A tryptophan near the end of a helix marked one edge of a largely aromatic site on the target, an M1 family aminopeptidase from Deinococcus. Against this site lay a minibinder of 72 residues, folded into three helices.

Target sequence: MTPANWQDIWLSEGFATYFEDLWVARDAASLKQRVLTRLNKAQASRMPAPYVTLRHDLFAPRVYQRGALVLHALRATVGDAAFQRFLRGYYQRFAYKNVSTPDFIRAAAELTGKPSVTLMLQRWIYDAVMPPFPKS

Starting binder: SPSFFEIILIIVRPRLKKNKGEDKKSLEEKVFKELKKELKKSGNYNELVEQILLIVLPMAVNKVFEEEKEKN

Predicted complex (target, then binder):
């Protein structure tokens, strides 16, 4: 699957960066520390939203750092079981197709069965000010 | 340490060069089988890792194909 538009590049780079976090972390504590490090860097730099509106931002840190944090925040919000259901359905729905940011948000709300996910993701993906990370 | 995306690129590039004319989907399947095998050996394999790999692997393969176009 590929981003439908260049502004949706965070979908590709966010998933890739999220996977790197899983790959490097050997356990839950290590993964939590990696997420905390990304959160602290994004907050300290007032890192803008992962959805880009300027072509020169296509590979800026916001795409990777805030992009991966969208996925970590979603997982923390819905829990592992719902997150895994989302990933299975997301792949089946969009494999070998183009995917837009609205497609991602709609799929996440539908496949997790949690309508509140729509607003949560809109804030994480579009808001210049990063929302608070979900408490678990 | 190299990013996961860089690791995938390291695996994909030689296979595209060795098998010129192979389509993206066929190459993805070959690379997926190899990465799954390596992840199982390292003990880092589970359903979550597999699901994310299925999502990101086509991106890496497409990047290598675009790189080869630019060289021509």

The binder's third helix ran across target F15, F19, L22, L87 and Y91, while its first two helices reached the tryptophan, W23. All structures and binding changes here came from computational prediction of each variant's interface, and none was measured.

The first substitution, I52P, was predicted to weaken binding. From the third helix, the isoleucine had nestled among target F15, Y18, F19, L22 and L87. Proline probably lost that packing and distorted the helix, although the variant could not be placed reliably on the target.

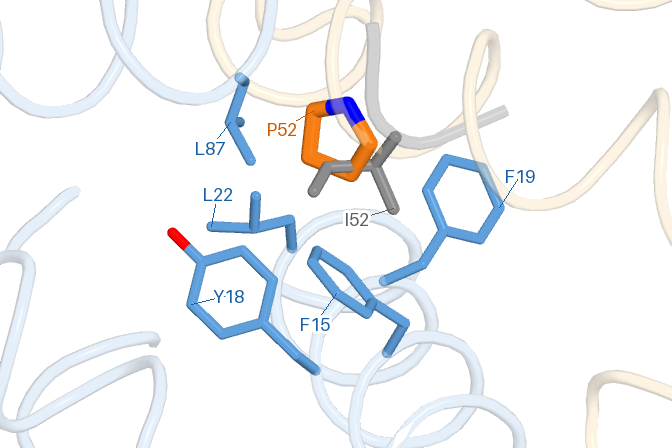
I52P, with the old side chain gray, the new one orange, and target F15, Y18, F19, L22 and L87 blue. In every panel, a dashed line is a polar contact in that particular model; some don't hold up in repeat predictions, and the text doesn't count them.

Predicted affinity decreased with F5L, L39F, L48Y and L54N. Binder L39 had touched target W23, L48 had met target L22 and F83, and L54 had covered target Y91, while F5 had no steady partner. Disturbed hydrophobic packing was plausible, but the uncertain complex singled out no substitution.

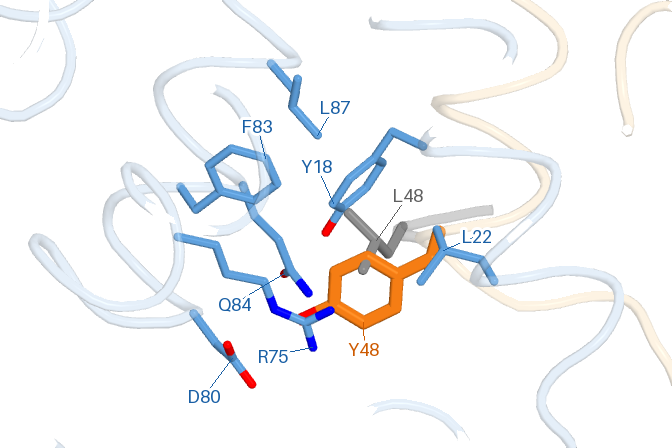
L48Y overlaid on the earlier pose, near target L22, F83 and L87.

The variant with E47Q, L53A, I55K and M59V was expected to be a much weaker binder. It neutralized the salt-bridge partner of target R88 and shortened side chains facing target F19 and S12. It also put a charge where I55 had lain among target M1, F15, L87 and Y91, probably a costly place to shed water. No dependable arrangement emerged.

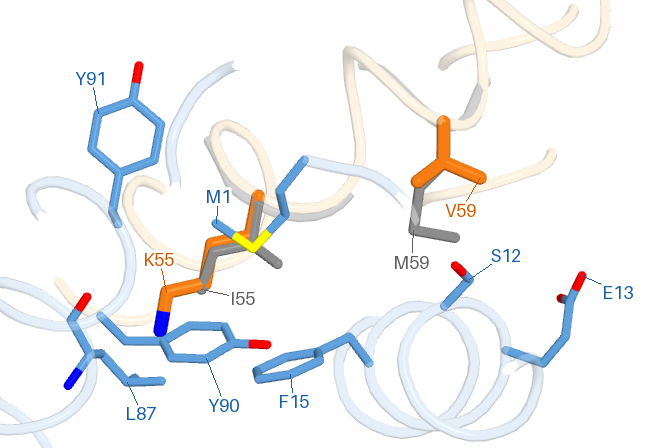
I55K and M59V overlaid on the earlier pose, near target M1, S12, F15 and Y91.

I55A alone was disfavored by the calculation. The binder's placement became uncertain, but alanine suits a helix, so the likely cause was a methyl group too small for the hydrophobic hollow that isoleucine had filled.

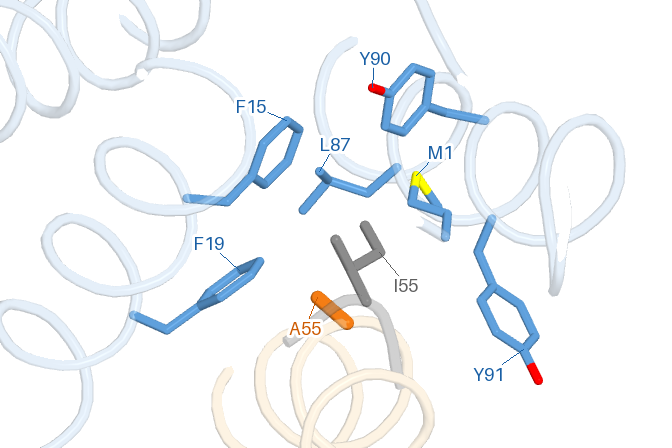
I55A among target M1, F15, L87 and Y91.

Together, F5L, I7P, L39I and L53K lowered predicted affinity. Binder I7 and L39 had leaned on target W23, and binder L53 on target F19. Proline in the first helix and lysine against an aromatic ring were both suspects, with no trustworthy complex to decide between them.

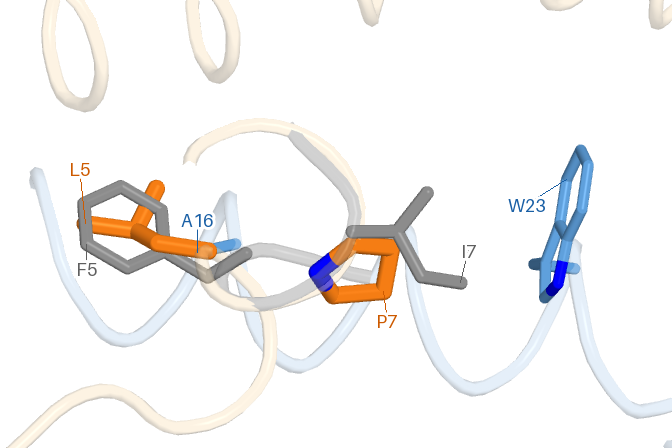
I7P and F5L overlaid on the earlier pose, near target A16 and W23.

E28P, L48K, Q51I and V56M left predicted affinity about the same. The binder shifted, and K48 stayed against target L22 while hydrogen bonding to its backbone, using both parts of lysine's mixed character. Binder I51 lacked glutamine's hydrogen bond to target Q84, M56 met target A16 and F19 instead of F15, and P28 rested on target Y96. Gains and losses apparently balanced, and the starting sequence remained the working design.

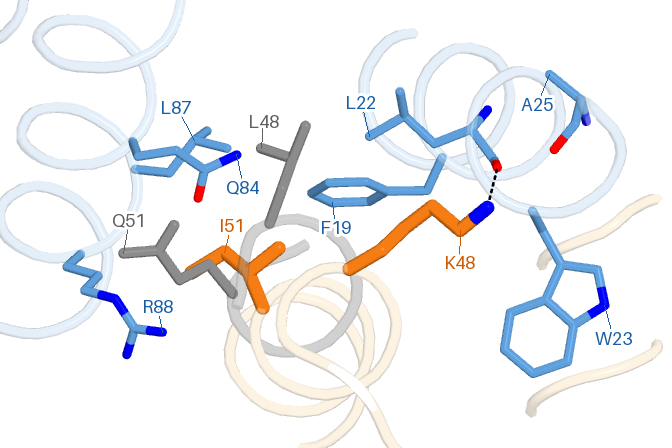
L48K and Q51I beside target L22, Q84, L87 and R88.

The calculation disfavored I52V, L54D, I55P and M59R. All altered the third helix where it had faced target S12, F15, L87 and Y91. Trimmed packing, new charges and a helix-breaking proline could each have contributed, and the binding geometry was unresolved.

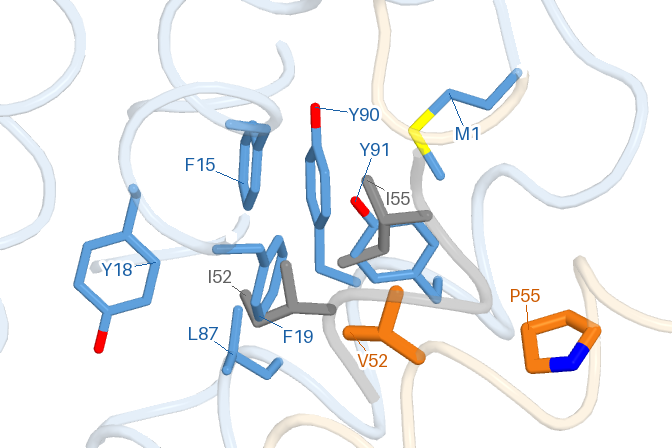
I52V and I55P near target F15, F19, L87 and Y91.

I7D, K25Y, E47Q and I52W were predicted to weaken binding. The first three positions had contacted target W23, Y96 and R88, respectively. Tryptophan may have overfilled the space around binder position 52, though no reliable structure was available to show it.

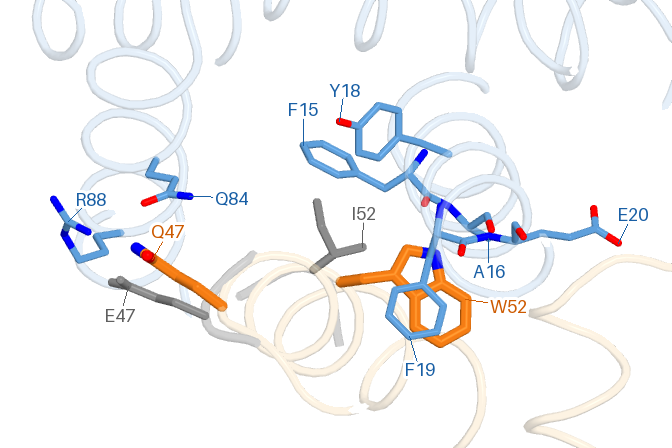
I52W and E47Q overlaid on the earlier pose, near target F15, F19 and R88.

With I55S, predicted affinity decreased. Serine offered a small polar group to the nonpolar surface around target F15 and L87, and the binder found no clear position. Like alanine, it suggested a need for hydrophobic bulk here.

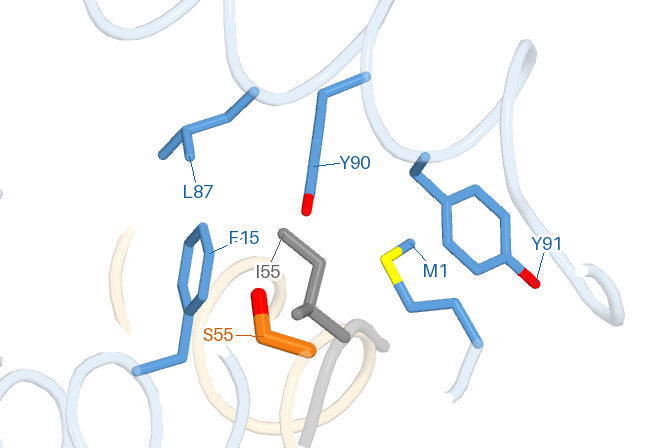
I55S overlaid on the earlier pose, among target M1, F15, L87 and Y91.

Pairing K25V with I52W was expected to give a weaker binder. Valine shortened a second-helix side chain that had reached target Y96, so tryptophan could not take sole blame, and the new contacts were uncertain. Still, every variant replacing binder I52 had been disfavored, suggesting a close fit for isoleucine.

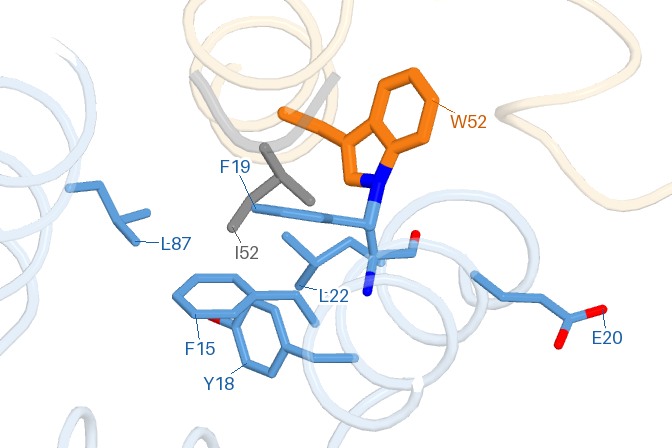
I52W among target F15, Y18, F19, L22 and L87.

With N62Q, predicted affinity increased. Neither amide made a steady target contact from this third-helix position, so direct contacts did not explain the result. Elsewhere, binder K63 gained a salt bridge to target E13, and binder F4 left target E20. N62Q entered the working design.

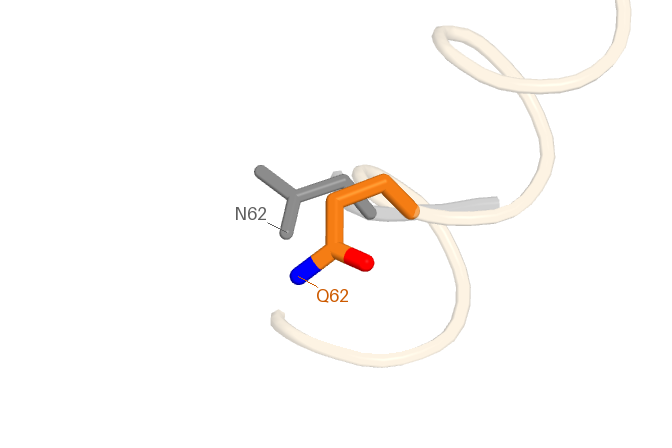
N62Q, with no target residue close enough to be drawn.

V56K was predicted to weaken binding greatly. The valine had sat against the rings of target F15 and F19. Lysine there would probably bury a charge without a partner, and the variant had no convincing placement.

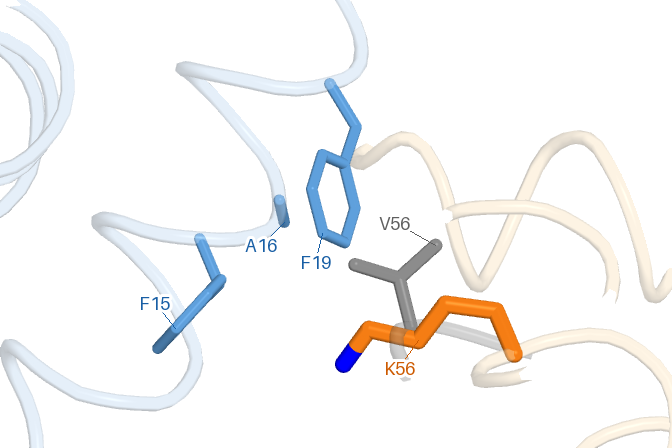
V56K beside target F15, A16 and F19.

N44H and P58S were strongly favored by the calculation. In the loop before the third helix, H44 hydrogen bonded to the backbone of target A25, whereas asparagine had engaged that of target W23. Binder P58 had only grazed target M1, but serine formed a backbone-to-backbone hydrogen bond with it and settled against target Y91. Replacing proline restores a backbone NH and may have relaxed the helix, although neither substitution was tested alone. Both were carried forward.

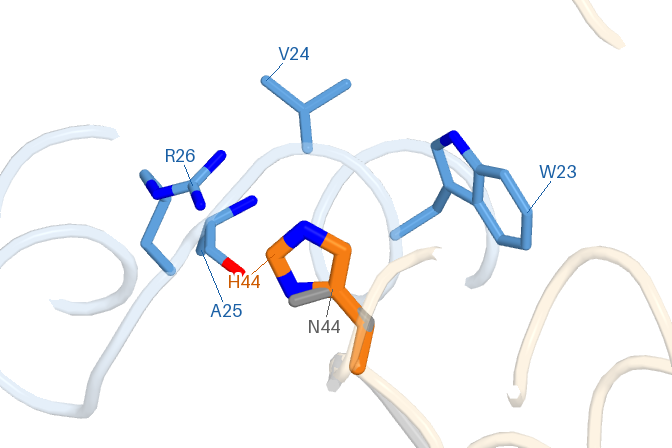
N44H beside target W23, V24, A25 and R26.

Predicted affinity was essentially unchanged by V49A, M59Q, E66N and E70A. Binder A49 largely withdrew from target F19 and L22, Q59 kept target M1 and S12 but lost F15, and N66 gave up a hydrogen bond to target T2. Position 70 had no steady partner. A new hydrogen bond from binder H44 to target R26 may have compensated. The set was not kept.

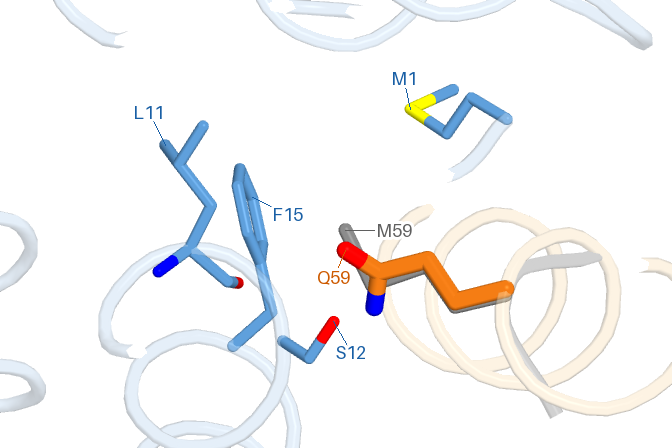
M59Q near target M1, L11, S12 and F15.

V49A by itself was neither favored nor disfavored by the calculation. Alanine scarcely reached target F19 and L22, suggesting that valine's packing there was dispensable, in contrast to that of binder I55. The working design retained valine.

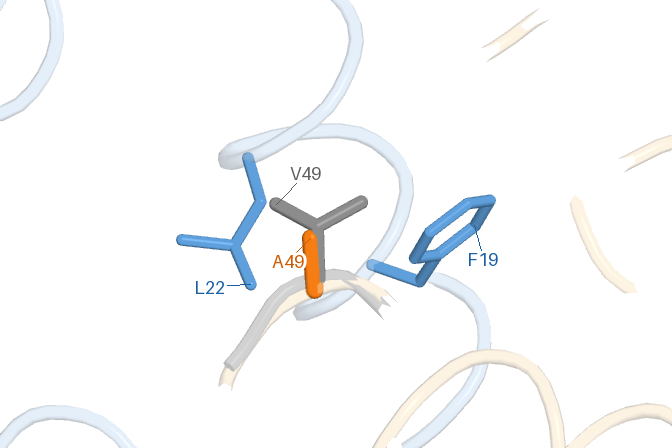
V49A beside target F19 and L22.

The variant with E6D, K24R, E38K and L39M was expected to bind about as well as the working design. Binder M39 reached target F19 as well as W23, but D6 sat near the like charge of target E13, perhaps offsetting the gain. Binder R24 preserved contact with target Y96, and K38 had no steady partner. None was adopted.

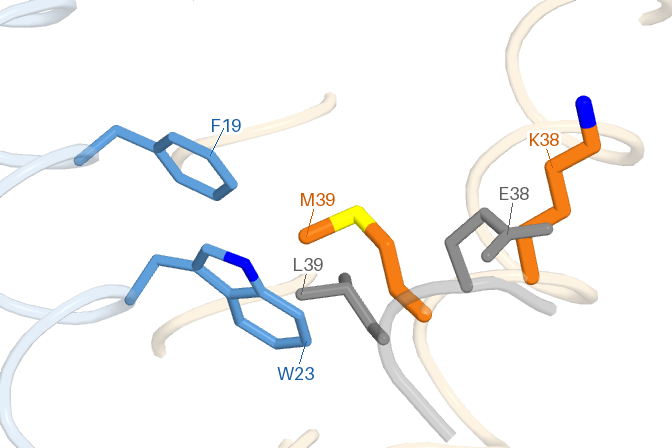
L39M and E38K near target F19 and W23.

E28F, E38I, V49W and Q51S decreased predicted affinity. Phenylalanine could not make the hydrogen bonds from binder E28, in the second helix, to target Y91 and Y96. Binder S51 traded packing against target R88 for a hydrogen bond to target Q84. Binder W49 added contact with target W23, which I38 only brushed. The lost interactions may have outweighed the extra aromatic surface.

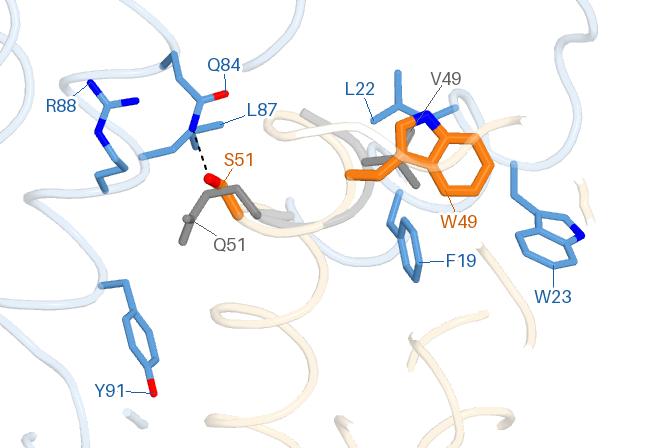
Q51S and V49W near target F19, W23, Q84 and L87.

V31L, L39F, N46D and M59Q were predicted to strengthen binding. Where leucine had met only target W23, F39 lay against both F19 and W23 and hydrogen bonded to the latter through its own backbone. Binder Q59 exchanged contact with target F15 for a hydrogen bond to the backbone of target L11, while L31 and D46 made no steady contact. Aromatic packing and the new bonds plausibly helped, but L39F had appeared in a disfavored variant and M59Q in a neutral one, so context seemed to matter. All four were kept.

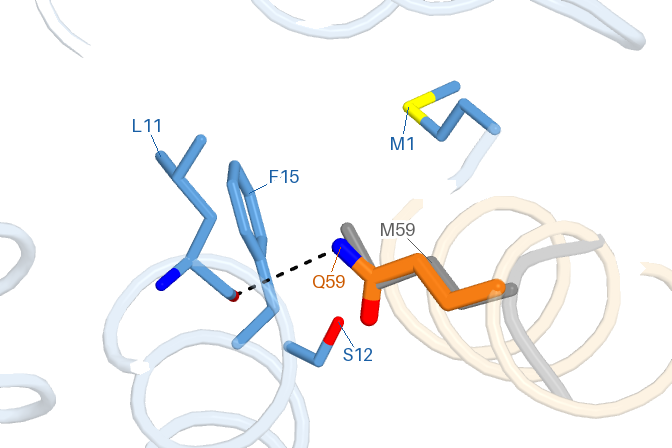
M59Q beside target M1, L11, S12 and F15.

The best design thus carried V31L, L39F, N44H, N46D, P58S, M59Q and N62Q. It was expected to be a much stronger binder than the start, and its interface was predicted with confidence.

Final binder: SPSFFEIILIIVRPRLKKNKGEDKKSLEEKLFKELKKEFKKSGHYDELVEQILLIVLSQAVQKVFEEEKEKN

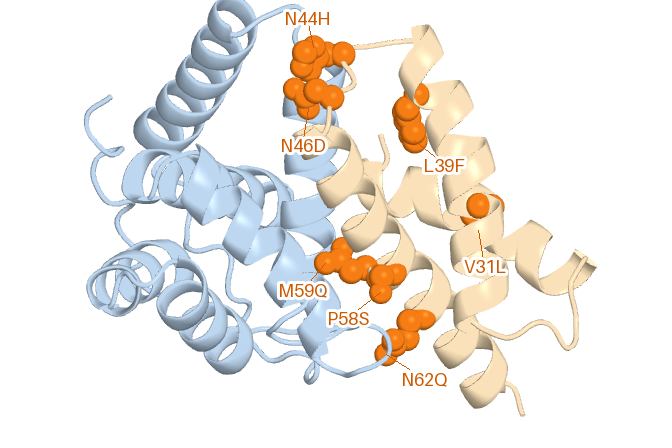
The final complex, with the target pale blue, the binder pale orange and the side chains that differ from the start as orange spheres.

Against this target, the predictions favored an unbroken helix presenting medium-sized hydrophobic side chains: I52 among target F15, Y18, F19 and L87, I55 between target F15 and Y91, and valine, or possibly methionine, at 56. Binder positions 48 and 49 were more forgiving, accepting lysine in one combination and alanine alone, respectively.

Around that core, the favored combinations placed an aromatic ring at binder position 39 against target F19 and W23, and polar residues at the rim. Binder H44, S58, Q59 and Q62 all hydrogen bonded to the target's backbone in the final model, and binder E28 to target Y91. The calculation disfavored small residues at 55 and lysine at 56, along with variants that put proline at 52 or 55, tryptophan at 52, or charge into the hydrophobic center.